Interviewer: The target is a Helicobacter FeoA-like protein, from a family linked to ferrous iron transport. Its sequence is: MTLYEGIEGQTYKIIQIKTPDETLAHRLLSLGLTKDSQIFLERFSSNKATLAIQINHSKLALRDSEAQIIIVEPL

The starting antibody Fv is: VH: QVQLVESGGGLIQPGGSLRLSCAASGFTVSSFDMSWVRQAPGKGLEWVSVIYTNGDTSYADSVKGRFTISRDNSKNTLYLQMNSLRAEDTAVYYCARDGDLPIALAYWGQGTLVTVSS VL: QSALTQPPSASGSPGQSVTISCTGTSSDDDFFLDLSWYQQHPGKAPKLMIYEISNRPSGVPDRFSGSKSGNTASLTVSGLQAEDEADYYCSSVDVKEDSYVFGGGTKLTVL

Predicted complex (target, then binder):
Amino acid sequence: MTLYEGIEGQTYKIIQIKTPDETLAHRLLSLGLTKDSQIFLERFSSNKATLAIQINHSKLALRDSEAQIIIVEPL
Amino acid sequence: QVQLVESGGGLIQPGGSLRLSCAASGFTVSSFDMSWVRQAPGKGLEWVSVIYTNGDTSYADSVKGRFTISRDNSKNTLYLQMNSLRAEDTAVYYCARDGDLPIALAYWGQGTLVTVSS
Amino acid sequence: QSALTQPPSASGSPGQSVTISCTGTSSDDDFFLDLSWYQQHPGKAPKLMIYEISNRPSGVPDRFSGSKSGNTASLTVSGLQAEDEADYYCSSVDVKEDSYVFGGGTKLTVL
Repeated sequence: MTLYEGIEGQTYKIIQIKTPDETLAHRLLSLGLTKDSQIFLERFSSNKATLAIQINHSKLALRDSEAQIIIVEPL
Repeated sequence: QVQLVESGGGLIQPGGSLRLSCAASGFTVSSFDMSWVRQAPGKGLEWVSVIYTNGDTSYADSVKGRFTISRDNSKNTLYLQMNSLRAEDTAVYYCARDGDLPIALAYWGQGTLVTVSS
Repeated sequence: QSALTQPPSASGSPGQSVTISCTGTSSDDDFFLDLSWYQQHPGKAPKLMIYEISNRPSGVPDRFSGSKSGNTASLTVSGLQAEDEADYYCSSVDVKEDSYVFGGGTKLTVL
């Protein structure tokens, strides 16, 4: 499942970053979005164009397009 | 080359209405999130409104119910309709394009001045 | 919480390094990694200098650097030049309110 399909208040494990854009993939990895990392889905914006997540004790805002390439599974 | 050019600013009395335009070139306005940001004279930056690529909108509390962001894709132009203007709406108004993937305002217009006074 | 706090001013002599802070209102790991820095010269539009805490857009000199410690982001200008005299704003996204938040701004003076 993608992170975008996730539920607010749930924690997920990252399986992979699925994109042909290696620059985007490298950027997300450098932010700590690595395989087996735990990601807490804090909230979506009202229109679901952005979402707040927690990774490695930090908060990050992601766009919907970024959340759609982050493949996760429930913990 | 990305360009954003605001227009439509001017002097208006309190309670009046004004429509700002932002003509975009070098990109398609509907392909990016687009924002209005304002700056009162001698003050800091204040975000005003956004229109997302899917057409959804959001507003700062200070302007909700009075301002409406919109776009005309055939003219590649962003708009801000400002109604029930108040003295505290006096500012330079900038349009800005959000970056491709980072949530940041990478491209800005030159700004247009709106003055609301008797 | 959505407020970002900056010192109102900073100064340095040519060739020195100056650091401008930006602090979120929460004391814990509530700080977003999506924090940006903007430079604004008088009468000009803001220019994006740093995004995502520490990344420079193309065309921004590497003497501008960003970092984070706890709930505080920092912009460091090394090798200070007269043209660096400007206002500097931090900004982050408030996902709850669907909005950008700007800090109050820091006027950097080159002595």

Where is the site?

Designer: It spans target strands and a loop from E42 to R63, plus helix residues including R27, L31 and D64. HC and LC mark the antibody's heavy and light chains, each numbered sequentially. All structures and binding effects here are computed, not measured.

Interviewer: The starting design is our template. Do HC D98->T, HC L101->Q and LC D98->Y make association less stable?

Designer: Yes, it is predicted to be less stable. Neither design docks convincingly, so contacts can't explain why.

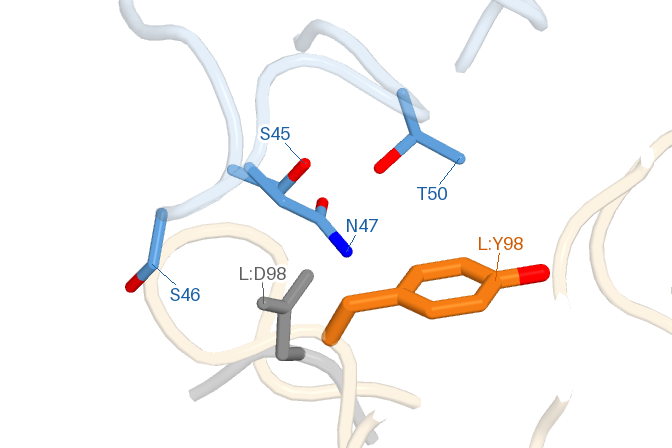
LC D98->Y near target S45, S46, N47 and T50, with old side chains gray, new ones orange and target residues blue. Each close-up shows one of several predicted models, with close polar atoms joined by dashes; only those that persist from model to model count as bonds in the text.

Interviewer: Is LC D34->N a downgrade?

Designer: No, a large predicted upgrade, and it becomes the template. A credible pose appears, with LC N34 in CDR-L1 resting against target A61 and hydrogen bonding to its backbone. A neutral amide is probably easier to bury there than a charge.

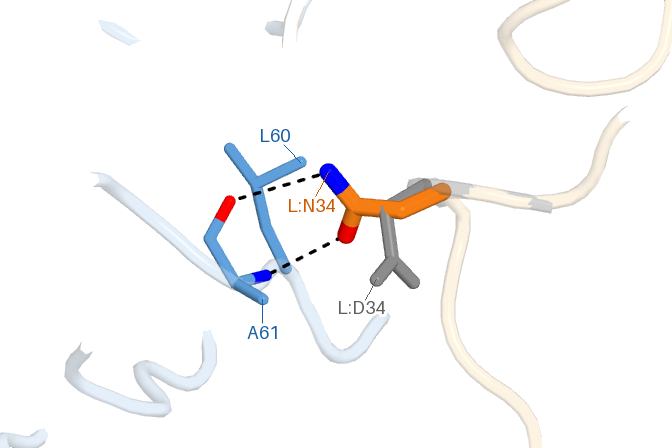
LC D34->N beside target L60 and A61.

Interviewer: What's the binding outcome of HC L101->Y?

Designer: A large predicted reduction. This CDR-H3 leucine has no consistent partner, while tyrosine hydrogen bonds to target R27. But LC F32 and LC L33 lose contacts at target S58 and K59, which may outweigh that gain.

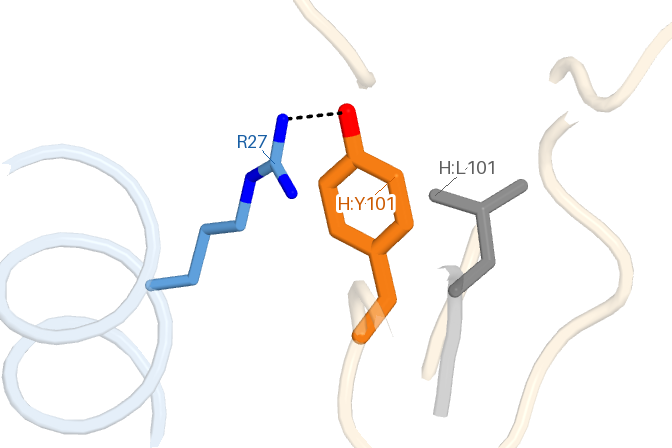
HC L101->Y beside target R27.

Interviewer: Does HC L101->Y with HC D56->K and HC P102->A leave binding intact?

Designer: Yes, predicted binding improves, and all three enter the template. HC Y101 now lies against target D21, T23 and L24, hydrogen bonding to D21. HC A102 trades proline's contact with target R27 for a backbone bond to R63, and HC K56 in CDR-H2 settles against target N47. Removing proline may let the tyrosine fit, but no variant isolates that.

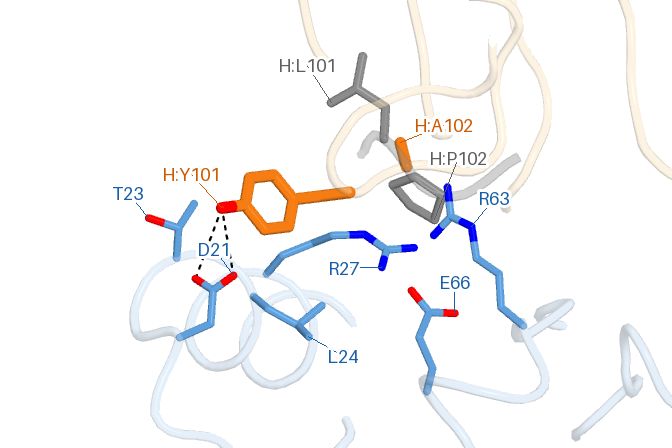
HC L101->Y and HC P102->A near target D21, T23, L24, R27 and R63.

Interviewer: Do HC Y101->D, HC A102->P and LC N34->D destabilize association?

Designer: Yes, greatly, in the prediction. HC D101 gives up the ring's packing and puts negative charge near target D21. LC D34 still bonds to the target A61 backbone, so that bond alone probably doesn't explain asparagine's earlier advantage.

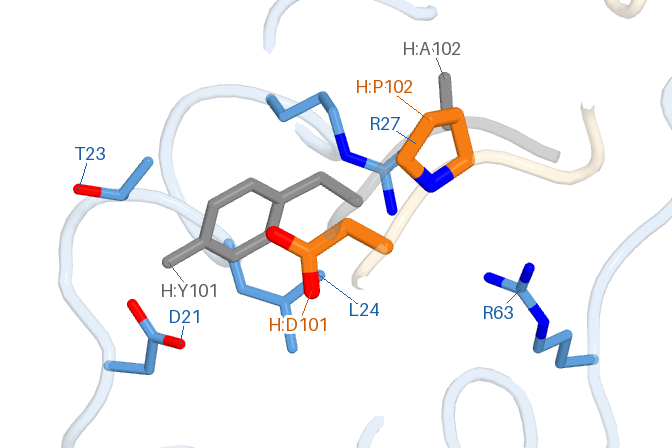
HC Y101->D and HC A102->P near target D21, T23, L24, R27 and R63.

Interviewer: Should LC L33->G count as a downgrade?

Designer: Yes, a large predicted one. The backbone bond to target K59 survives, but leucine's packing against S58 goes. Glycine may also leave CDR-L1 too flexible.

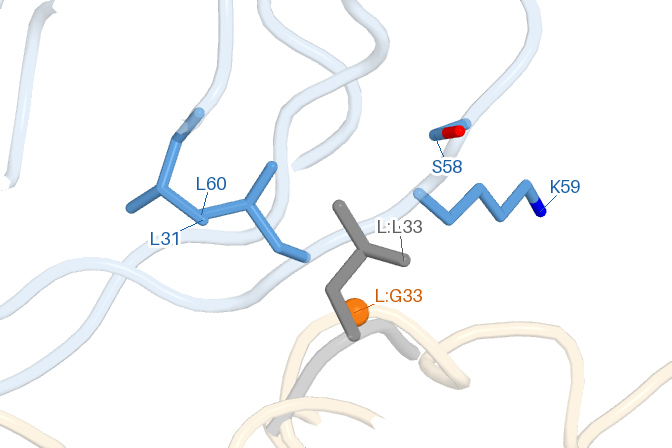
LC L33->G near target L31, S58, K59 and L60.

Interviewer: What comes of LC D30->W, LC F31->E and LC D98->L?

Designer: A reduction in predicted binding. LC W30 loses the salt bridge to target K59, and LC E31 only grazes the target. In CDR-L3, LC L98 swaps hydrogen bonds with target S45, S46 and N47 for packing around R43 and T50, plausibly a poor trade beside a polar loop.

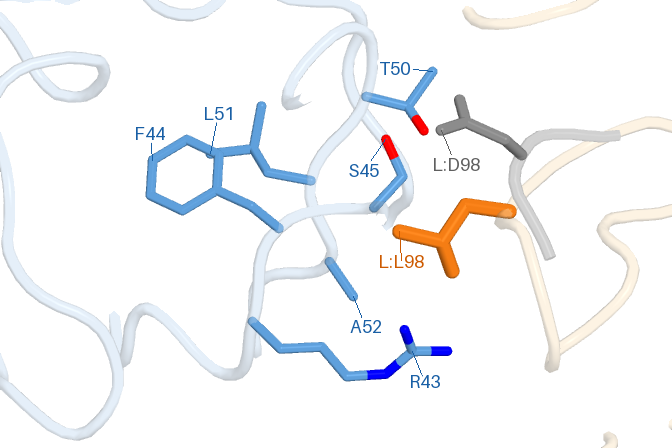
LC D98->L near target R43, S45, T50 and A52, with the old binder overlaid on the new pose.

Interviewer: Does binding survive HC Y52->F, HC S58->T and LC F32->W intact?

Designer: No, modelled binding is impaired. Each keeps its partners: HC F52 meets target A49, HC T58 brushes N47, and LC W32 covers A52 and K59 through A61. The LC D30 salt bridge disappears, but no single culprit stands out.

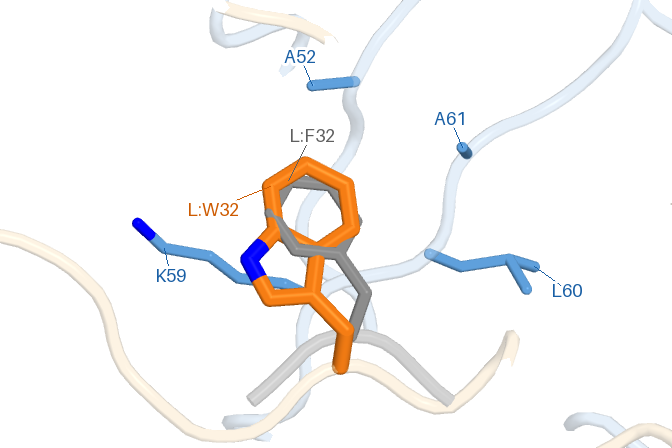
LC F32->W beside target A52, K59, L60 and A61.

Interviewer: Is association less stable with HC D98->S, LC F32->P and LC E52->D?

Designer: Yes, its computed stability falls. HC S98 reduces a salt bridge with target R63 to a hydrogen bond, and LC P32 loses the ring's packing. The shorter LC D52 keeps its salt bridge to target R27 but no longer reaches L31. Any of these could contribute.

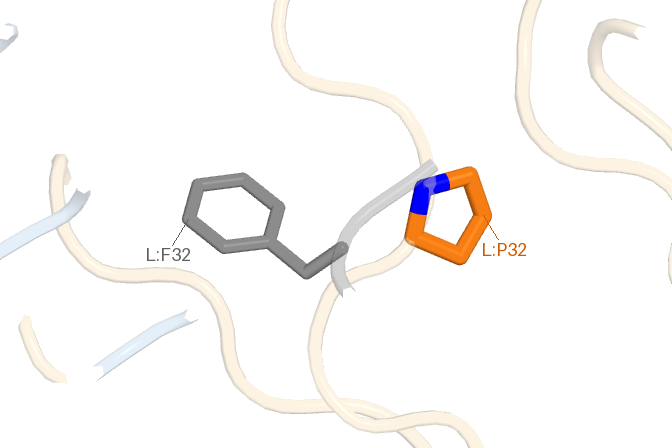
LC F32->P, with the old binder overlaid on the new pose and no target residue close enough to draw.

Interviewer: Is LC K96->A a step down?

Designer: No, a lateral move in the prediction, so the template stays. Both residues lean on target R43, suggesting lysine's length and charge add little.

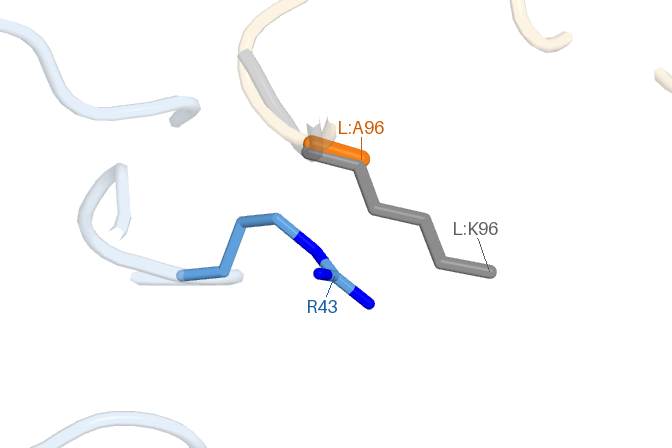
LC K96->A beside target R43.

Interviewer: What's the outcome of HC A102->P, LC F31->G and LC S99->G?

Designer: A large drop in predicted binding. HC P102 touches target L31 but loses the backbone bond to R63. Neither glycine holds the target, and both may loosen their loops, so proline can't be singled out.

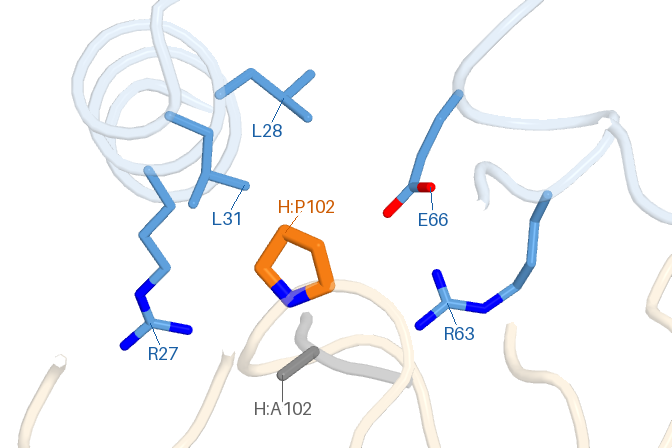
HC A102->P near target R27, L31, R63 and E66.

Interviewer: Does HC I103->F leave binding intact?

Designer: Yes, predicted binding is essentially untouched, and the template stays. The ring adds target T50 to isoleucine's contacts with A61, L62 and R63. HC D33 replaces HC D98 as R63's salt-bridge partner, while HC Y101 lets go of target D21, so gains and losses may cancel.

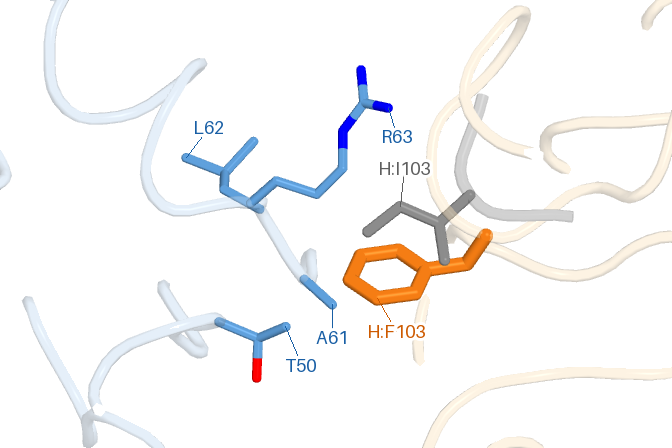
HC I103->F beside target T50, A61, L62 and R63.

Interviewer: Do HC N54->S, HC Y101->D and LC V95->I make the complex less stable?

Designer: Yes, much less stable, as modelled. HC S54 gains a hydrogen bond to target D64, and LC I95 trades target L51 for T50. HC D101 loses contact with target D21, L24 and R63, making it a suspect again, though never tested alone.

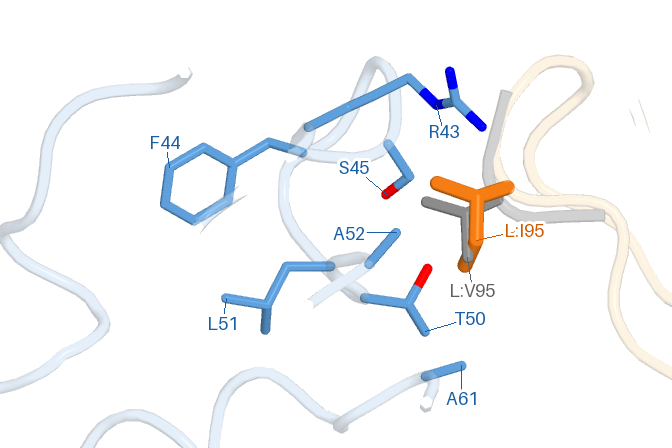
LC V95->I near target R43, S45, T50, L51 and A52.

Interviewer: Is HC I103->F with LC D30->V and LC F31->A a downgrade?

Designer: No, a predicted upgrade, and all three join the template. LC V30 surrenders the salt bridge to target K59, but LC A31 nestles against K59, L60 and A61, where phenylalanine only skimmed K59. HC F103 again reaches target T50. Since it makes little difference alone, the gain probably involves the LC changes, perhaps by reseating CDR-L1.

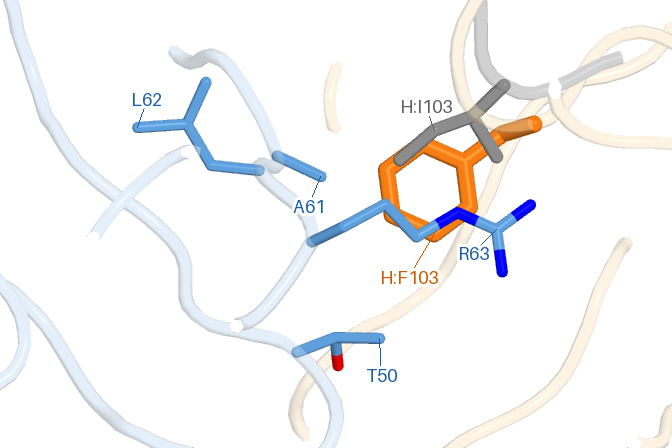
HC I103->F against target T50, A61, L62 and R63.

Interviewer: How does binding fare with HC A102->P, LC F32->G and LC K96->E?

Designer: It is predicted to weaken. HC P102 gains packing against target R27 and E66, and LC E96 still touches R43. But LC G32 loses the backbone bond to target K59, and LC A31 loses its packing, suggesting CDR-L1 has slipped.

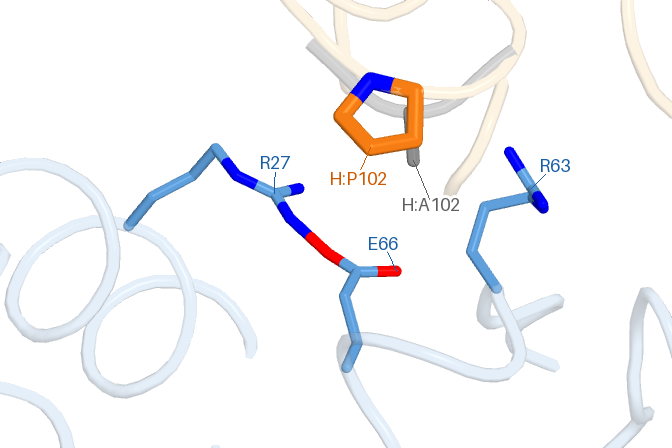
HC A102->P near target R27, R63 and E66.

Interviewer: Does LC D98->R preserve binding?

Designer: No, it severely impairs predicted binding. Aspartate rests against target S45, whereas arginine finds no stable partner, and LC V95 loses target R43. A long, positive side chain may be unwelcome in a region containing target R43 and K48.

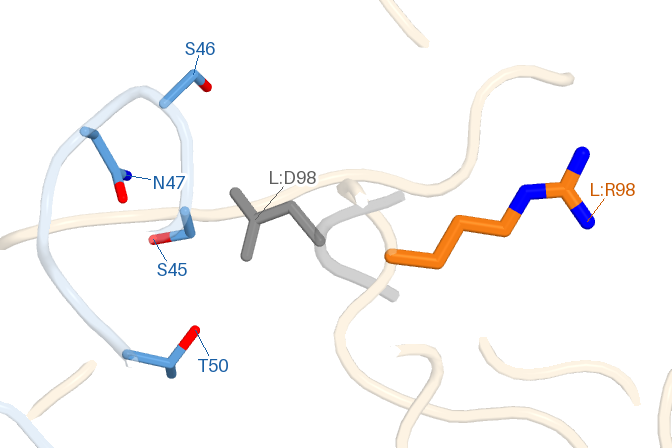
LC D98->R near target S45, S46, N47 and T50.

Interviewer: Which design is best overall?

Designer: The one carrying HC D56->K, HC L101->Y, HC P102->A, HC I103->F, LC D30->V, LC F31->A and LC D34->N. It has a confident modelled interface and is predicted to bind far better than the start: VH: QVQLVESGGGLIQPGGSLRLSCAASGFTVSSFDMSWVRQAPGKGLEWVSVIYTNGKTSYADSVKGRFTISRDNSKNTLYLQMNSLRAEDTAVYYCARDGDYAFALAYWGQGTLVTVSS VL: QSALTQPPSASGSPGQSVTISCTGTSSDDVAFLNLSWYQQHPGKAPKLMIYEISNRPSGVPDRFSGSKSGNTASLTVSGLQAEDEADYYCSSVDVKEDSYVFGGGTKLTVL

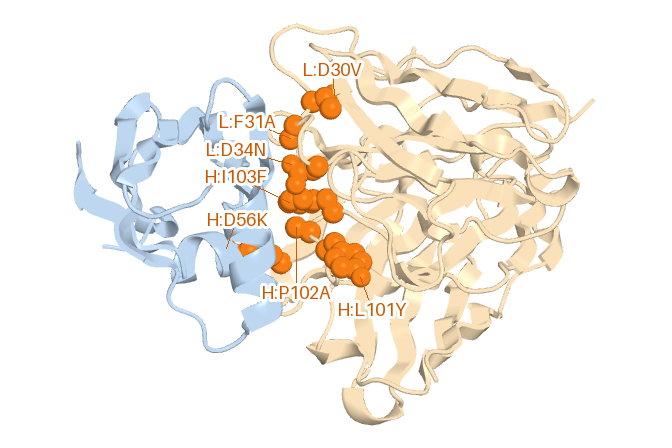
The final complex, with the target pale blue, the binder pale orange and changed side chains as orange spheres.

Interviewer: So what does this target want?

Designer: The predictions favor a close fit along target S58 to R63: small LC A31, backbone bonds from LC F32 and LC L33, leucine's packing at the latter, and neutral LC N34 at target A61. Hydrophobic HC F103 covers target A61 to R63, though isoleucine can serve too, and LC V95 covers the strands around target R43 and A52.

Complementary charges surround this core. HC D33 and HC D98 meet target R63, LC E52 meets R27, and HC K56 meets D64. Small, acidic LC D98 suits the target's S45 loop.

The predictions argue against glycine at LC L33, a charge at LC N34, arginine at LC D98, and tyrosine at HC 101 without its accompanying changes. Less certainly, because these come only in combinations, they disfavor aspartate at HC 101, restoring proline at HC 102, and replacing LC F32.